# Fitting a minibinder to a small heat shock protein domain

Our target is a Bacillaceae protein containing a small heat shock protein (SHSP) domain. Its site has two parts: a helix rich in aromatic and aliphatic side chains, and a group of strands mixing hydrophobic and acidic ones.

Here is the target: MNDDNWLSLMDEWLKNHFLDPLTSVLDETEFRIDVYETDKEFIVEALLTNCQKSSIYLSVNKNVLTIKAMIHDSNLFEEKQRSIEFPVSIDQNPIHAVFANEILEIFIQKEQQQNKKLTSIIDIQFL

And here is our starting binder, 64 residues forming a leading loop and two helices: FNNVPHYIPMRARLAYEEARYGLRDQAQAILDKLKAGEGSEADVRLLFALVREILQLEADFAAQ

A model of the two together, with the target as the first chain:
């Protein structure tokens, strides 16, 4: 049954169902990140397509994680950057990072180690 | 933040989004054909099937 009113309602439903009102502009201009929180950790994922692996740089200052990478766009590498602000300080928390299949995964443990880790350098495991 | 009940790796989320928007594009193409008066009863059945597939895909992903 092809009611023109019904078709108009379906058109509006499809449009509204896929509306994306909170898409970050930085996902488009820099690179996509997703952030998760579990009982034990924060997880940050960054899609670093066509990045120069040796250029990936992670730093933490209090509650801010910063991700930098040189990303190839056309014939040029451009430095791209994202920062994530956490609700608590993370500069004393264990952090592990894995880069594989163009995705950087960063795991930040919520519990601090009793024997404070010595370095602010975040080691990235390349797979 | 994407603060969900459990972690879903980005590869799985990207695959989900590709499938979801692929179904959306197919549904939109049929809807446009019907709006132009060019569709058949089979097109209507397919449109509703695609909508059901979208909703099922979303439900399955949310249940992970």
């Amino acid at each position: 049954m092809n009611d023109d009113n019904w078709l108009s309602l379906m058109d509006e439903w499809l449009k509204n169902h896929f509306l994306d009102p909170l898409t970050s502009v930085l996902d488009e201009t820099e690179f996509r990140i997703d952030v998760y929180e579990t009982d034990k950790e924060f997880i940050v994922e960054a899609l670093l397509t066509n990045c120069q692996k040796s250029s990936i740089y992670l730093s933490v200052n209090k509650n801010v994680l910063t991700i930098k990478a040189m990303i190839h766009d056309s014939n040029l590498f451009e430095e791209k950057q994202r920062s994530i602000e956490f609700p608590v300080s993370i500069d004393q928390n264990p952090i592990h990072a894995v880069f594989a299949n163009e995705i950087l995964e960063i795991f930040i443990q919520k519990e601090q180690q009793q024997n404070k880790k010595l370095t602010s350098i975040i080691d990235i495991q390349f797979l | 933040f994407n603060n969900v009940p459990h972690y879903i790796p980005m590869r799985a989320r990207l695959a989900y989004e590709e499938a979801r928007y692929g179904l959306r594009d197919q549904a939109q193409a049929i809807l446009d054909k019907l709006k132009a008066g060019e569709g058949s009863e089979a097109d209507v059945r397919l449109l509703f099937a695609l909508v059901r597939e979208i909703l099922q895909l979303e439900a399955d992903f949310a249940a992970q």

Every structure and binding outcome I describe is computed, not measured. Each candidate is made from the current lead, the best design so far, and compared with it.

## 1. R20M+Q28V

We begin in the binder's first helix, where R20 hydrogen-bonds to the backbone of target H17 and lies against target F18, while Q28 touches target L14. If I had to sum up the prediction in a word, it'd be neutral, so the lead stays. Both new side chains keep the packing, which suggests the lost hydrogen bond matters little.

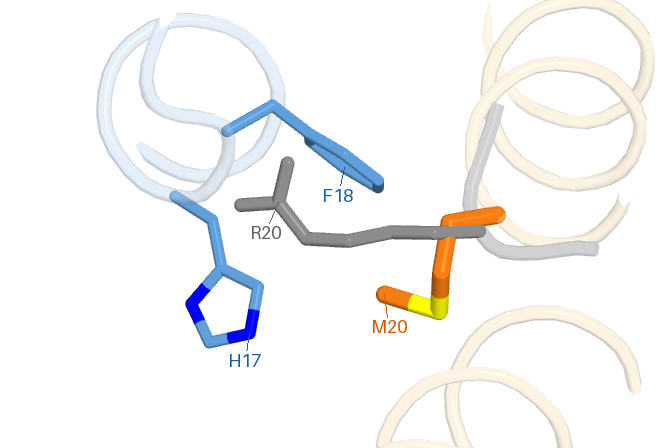
R20M beside target H17 and F18, with the old side chain gray, the new one orange and target residues blue. Here and below, any dashes link polar atoms that lie close in one sampled model; the text counts only contacts that most of the models share.

## 2. M10G+R11T

Early in that helix, binder M10 nestles among target D34, E45, A46, L47 and I103, and R11 touches target N101. In this variant, predicted recognition of the target is far poorer, and we drop it. No reliable bound structure emerges. Glycine probably leaves methionine's pocket empty, though R11T may share the blame.

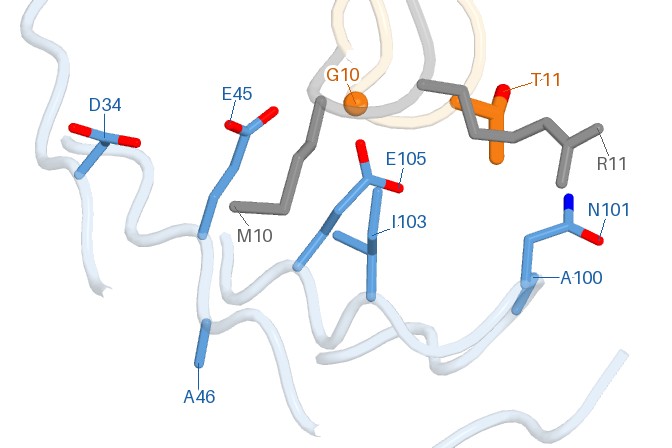
M10G+R11T with target residues including D34, E45, N101 and I103.

## 3. N3P+V44T

Binder N3, in the loop, only grazes target E37; V44, in the second helix, rests on target W6. This variant's modelled grip is tighter than before, and it becomes the current lead.

P3 lies along target V35, Y36 and E37, while T44 keeps the W6 contact. Backbone pairing with target V35 shifts from binder N2 to V4, and the backbone of binder I8 gains a hydrogen bond to target Y36. Proline may stiffen the loop in a shape that suits the strand, but this candidate cannot separate the two mutations.

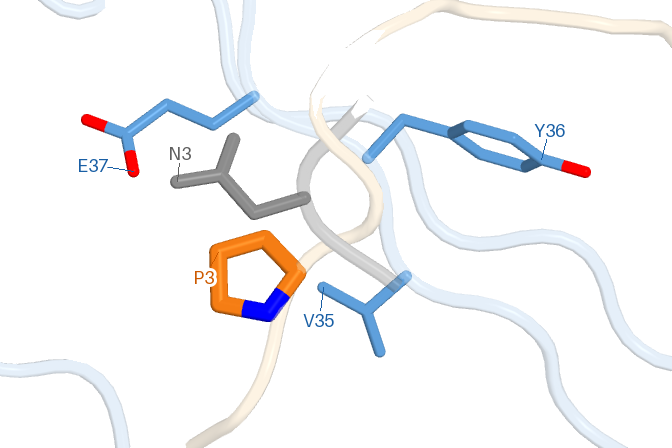
N3P beside target V35, Y36 and E37.

## 4. A49S

Binder A49, in the second helix, has no lasting contact with the target. Applied here, A49S is predicted to be neutral for binding, and we leave it behind. Serine finds no partner either, which is presumably why.

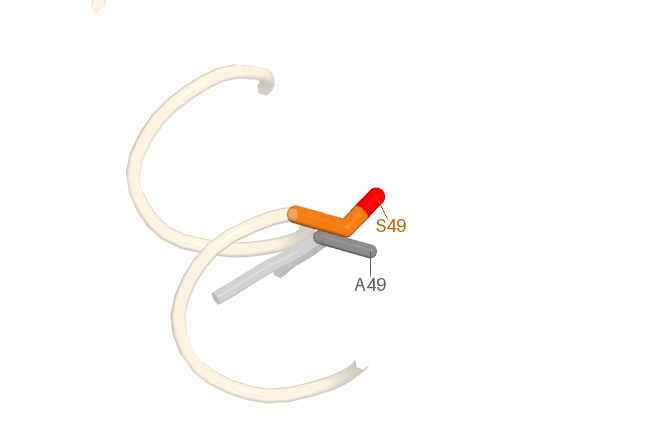
A49S, with no target residue near enough to draw.

## 5. P9K+E17G

Binder P9, in the loop, brushes target E45, and E17, in the first helix, forms a salt bridge with target R32. Think of this pair as a large predicted downgrade; the lead stands. The binder can no longer be placed with confidence. Glycine cannot make the bridge and tends to loosen helices, while losing proline may relax the loop. Either could be responsible.

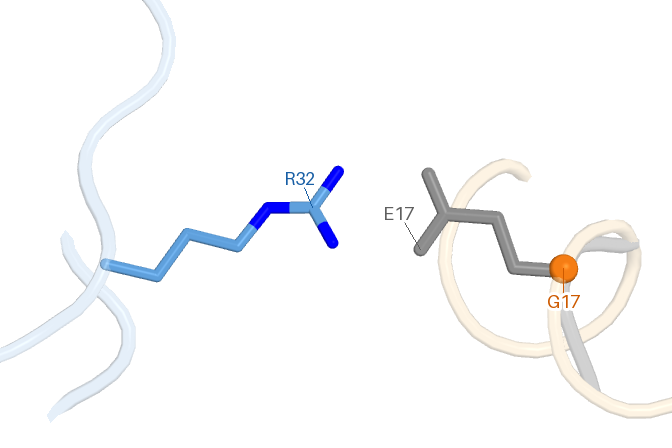
E17G near target R32, with the variant laid onto the earlier design's pose.

## 6. E18K+R20L

In the first helix, binder E18 has no regular target partner, while R20 meets target H17 and F18. The likely effect is that binding gets neither stronger nor weaker, so we keep the lead. K18 stays unengaged, and L20 holds F18 without the bond to H17. A nonpolar side chain seems sufficient beside that ring.

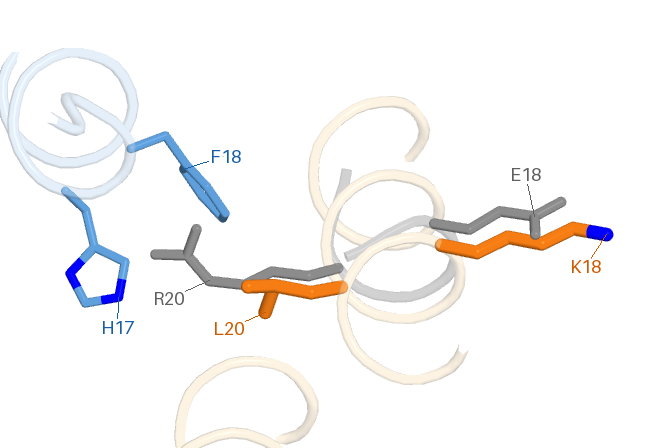
E18K+R20L, shown with target H17 and F18.

## 7. R13K

Binder R13, also in the first helix, forms a salt bridge with target D34, both touches and hydrogen-bonds to target Y36, and sits near the target's positive R32. In a word, the prediction is better, and K13 joins the current lead.

Lysine keeps the bridge and hydrogen bond, still neighbors R32, and no longer leans on Y36. Perhaps its smaller charged group fits more easily, but the contacts don't explain the gain.

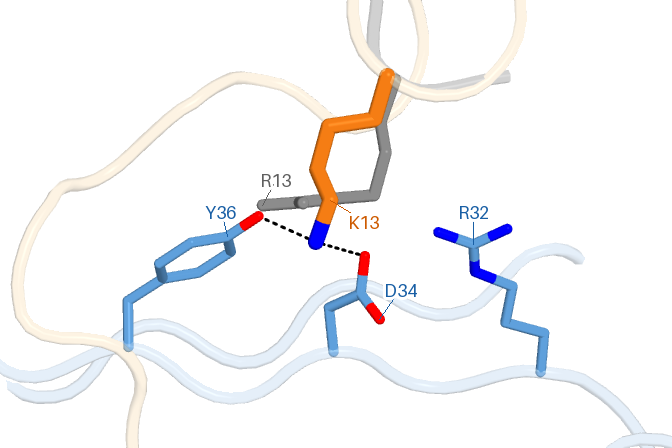
R13K among target R32, D34 and Y36.

## 8. L31R+L34Y

Further along the first helix, binder L31 covers target M10 and D11, and L34 touches target L7. Here, computed recognition is far poorer, and we discard the pair.

R31 forms a salt bridge with D11 but leaves target M10, and binder K35 loses its own bridge to D11. Y34 reaches target W6 and L7. We may have surrendered hydrophobic packing just to swap one bridge for another, though tyrosine's bulk could also hurt.

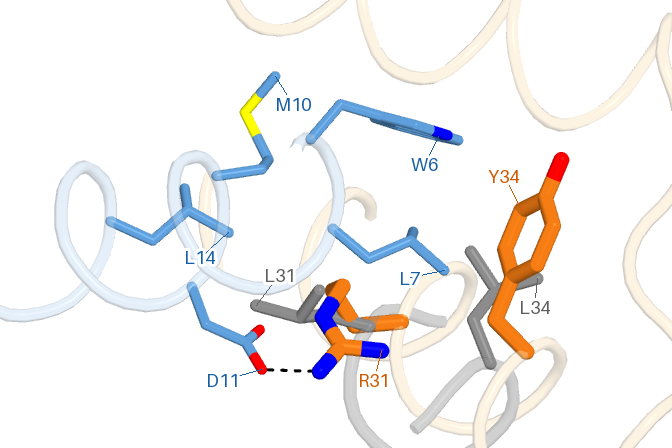
L31R+L34Y facing target W6, L7, M10, D11 and L14.

## 9. E41D

Binder E41, in the second helix, doesn't consistently reach the target. The E41D variant's expected grip is no tighter or looser than before, and the lead is unchanged. Aspartate keeps the charge and makes no lasting contact, so the target probably sees little difference.

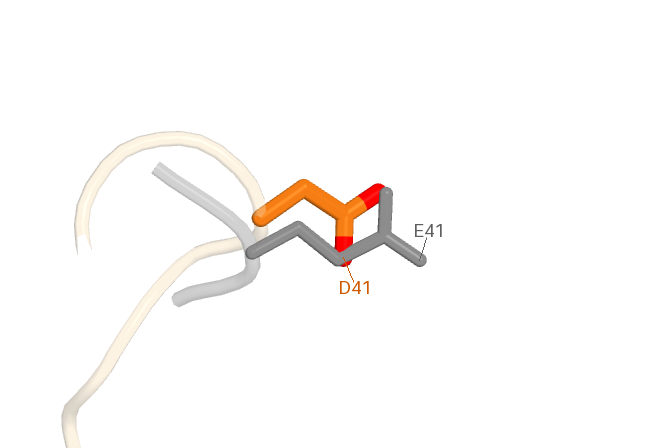
E41D, with no target residue within drawing range.

## 10. L31K+E58H

Binder L31 sits against target M10 and D11, and E58, in the second helix, touches and hydrogen-bonds to target H17. The predicted effect is strongly detrimental to binding, so neither mutation stays.

K31 pairs with D11 and gives up target M10, while H58 loses hold of H17. The echo of arginine suggests that a long, positive side chain suits position 31 poorly, although neither change comes alone.

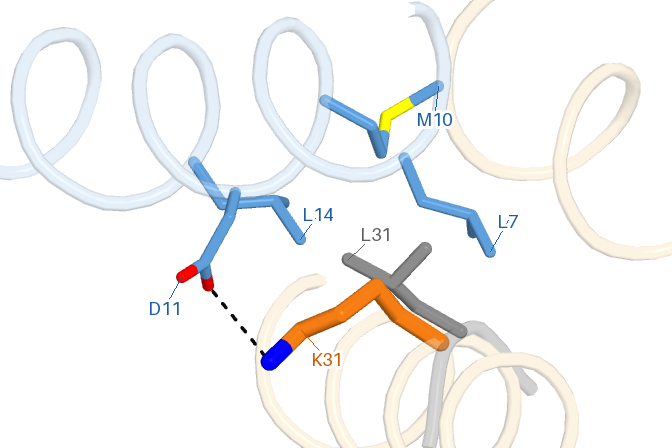
L31K facing target L7, M10, D11 and L14.

## 11. L31V

Now we change only binder L31, that neighbor of target M10 and D11. Think of L31V as a neutral mutation for predicted binding; the lead holds. Valine touches target L7 and D11, so one hydrophobic contact apparently replaces another.

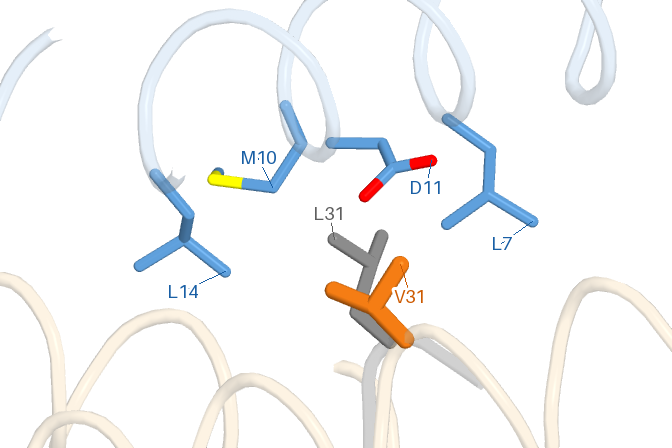
L31V beside target L7, M10, D11 and L14.

## 12. P3K+M10H

Binder P3 lines target V35 through E37, and binder M10 fills the pocket around target A46, L47 and I103. The likely effect is that binding gets much weaker, and we reject the pair. There is no trustworthy complex to inspect. Polar, rigid histidine may fit the pocket poorly, and lysine may undo the loop's shape.

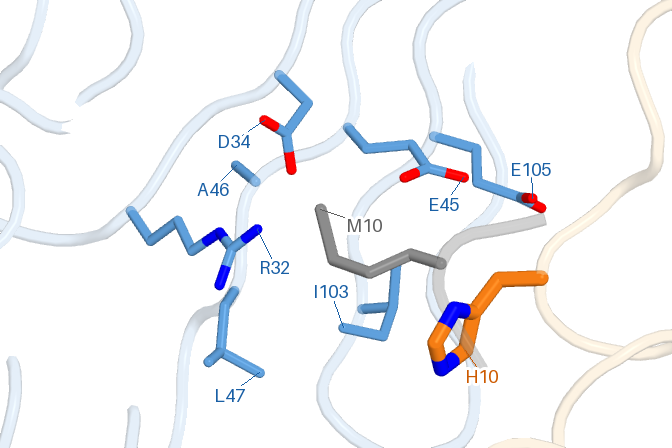
M10H among target residues including D34, E45, A46, L47 and I103.

## 13. L31V+L47A

Binder L31 contacts target M10 and D11, while binder L47, in the second helix, touches target W6. My word for this prediction is neutral, and the lead remains. V31 reaches target L7, M10 and D11, and A47 trades W6 for target M10. This hydrophobic face seems able to settle around smaller side chains.

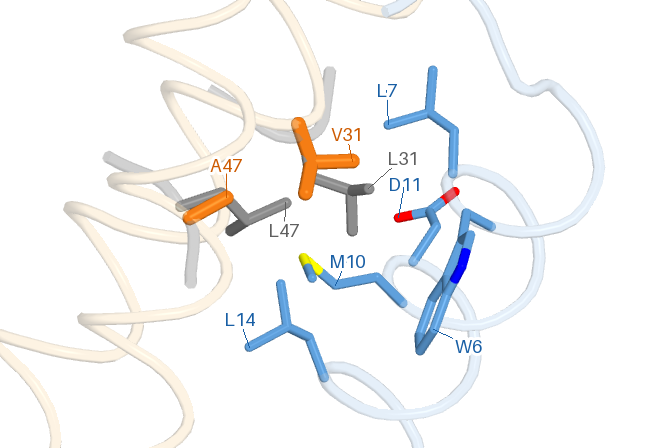
L31V+L47A with target W6, L7, M10, D11 and L14.

## 14. K13R+E58G

Binder K13 engages target D34 and Y36, and E58 engages target H17. In this variant, modelled recognition is poorer, so we keep the lead.

R13 bonds to Y36 but misses the D34 bridge, and G58 loses H17. Arginine has already fared worse than lysine here, so we cannot tell how much glycine adds to the cost.

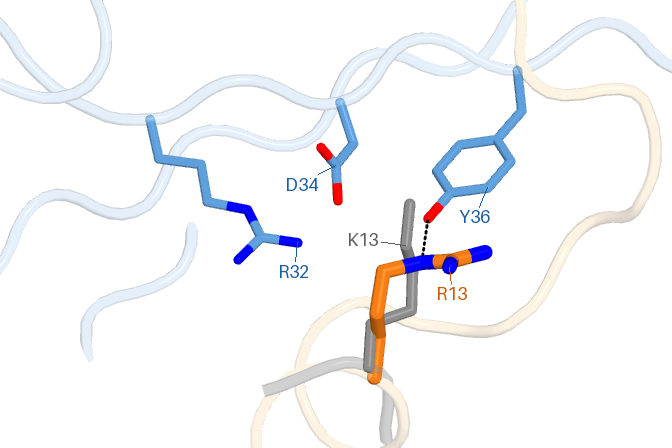
K13R among target R32, D34 and Y36.

## 15. R20L

We return to binder R20, with its bond to the backbone of target H17 and its contact with target F18. The R20L variant's predicted grip is about the same, and we don't adopt it. Leucine keeps only the F18 contact, again suggesting that the hydrogen bond is dispensable.

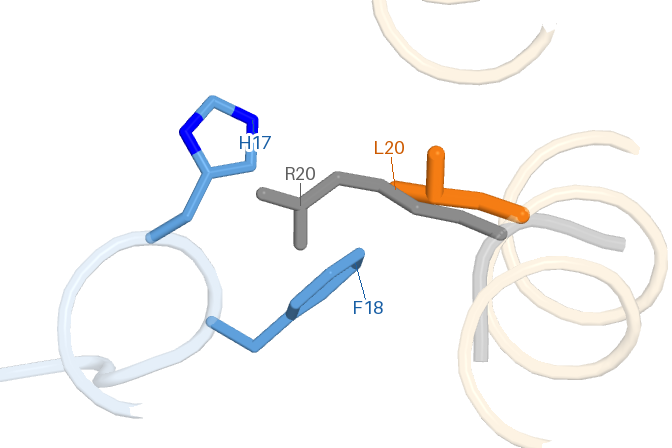
R20L beside target H17 and F18.

## 16. R20L+L31V

This candidate changes both binder R20, beside target H17 and F18, and L31, beside target M10 and D11. Applied together, the mutations are predicted to benefit binding, and both enter the current lead.

L20 keeps F18, and V31 touches target L7, D11 and L14. Binder E17 and Y21 gain contact with target P21, and Y21 moves its hydrogen bond from target D20 to the backbone of target L19. Each mutation alone looks neutral, so I infer that together they let the first helix seat a little differently.

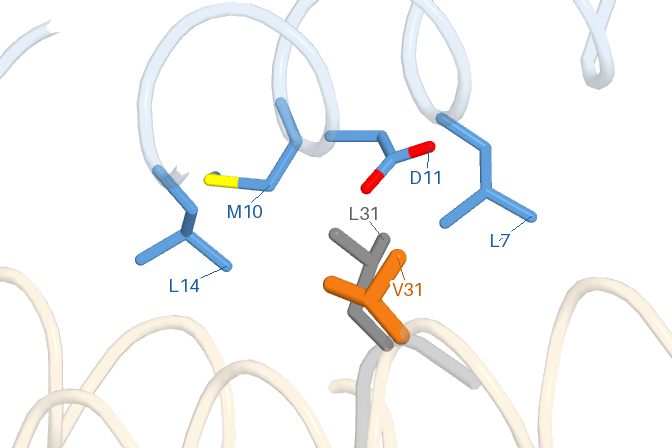
L31V with target L7, M10, D11 and L14.

## 17. P3N+V31L

Here we restore two starting residues. Binder P3 lies along target V35 through E37, and V31 touches target L7, D11 and L14. Think of this as a downgrade to computed binding; the lead stays.

N3 only skims E37, and L31 returns to target M10 and D11. Binder V4 loses its backbone bonds to target V35 and E37, as binder N2 takes over V35. That supports the idea that proline sets the loop's alignment, though V31L may contribute to the loss.

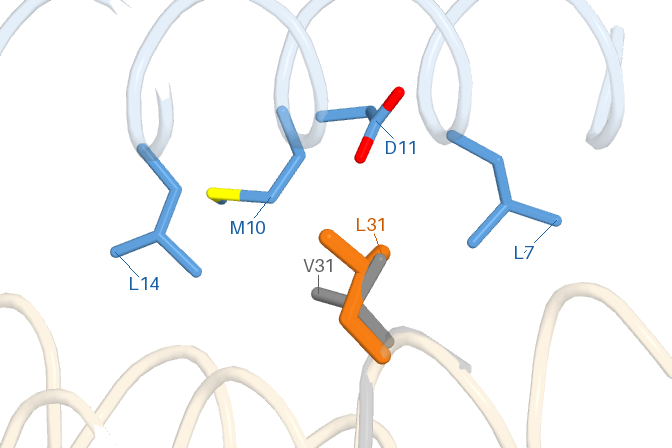
V31L facing target L7, M10, D11 and L14.

## What this target wants

The best design is candidate 16, carrying N3P+R13K+R20L+L31V+V44T. It is predicted to bind far better than the start, with a confidently modelled interface.

Here is its sequence: FNPVPHYIPMRAKLAYEEALYGLRDQAQAIVDKLKAGEGSEADTRLLFALVREILQLEADFAAQ

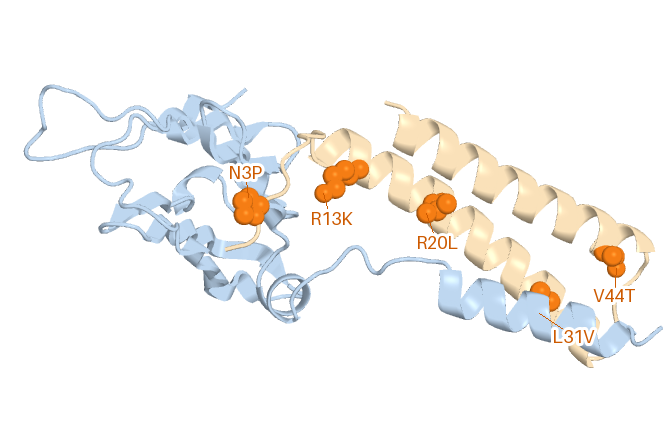
The whole final complex, with the target pale blue, the binder pale orange and side chains that differ from the start as orange spheres.

At the target's strands, the predictions favor a binder loop with proline at 3 and the backbone of V4 paired with target V35 and E37, flanked by the aromatic F1 and Y7. They favor methionine at 10 for the pocket, lysine over arginine at 13 beside target D34, and glutamate at 17 opposite target R32. Of these preferences, only lysine's is tested alone.

Along the target's helix, they favor nonpolar side chains: leucine at 20 against target F18, combined with valine at 31. Binder L34, F48, V51 and L55 cover target W6, L7, M10 and W13, while binder K35 and E58 supply polar partners for target D11 and H17.

Judging from paired mutations, the predictions argue against glycine or histidine at 10 or 58, glycine at 17, and a long, positive side chain at 31, even one that makes a salt bridge. Conservative changes away from the interface do little, but at the interface, two mutations that look neutral separately can improve predicted binding together.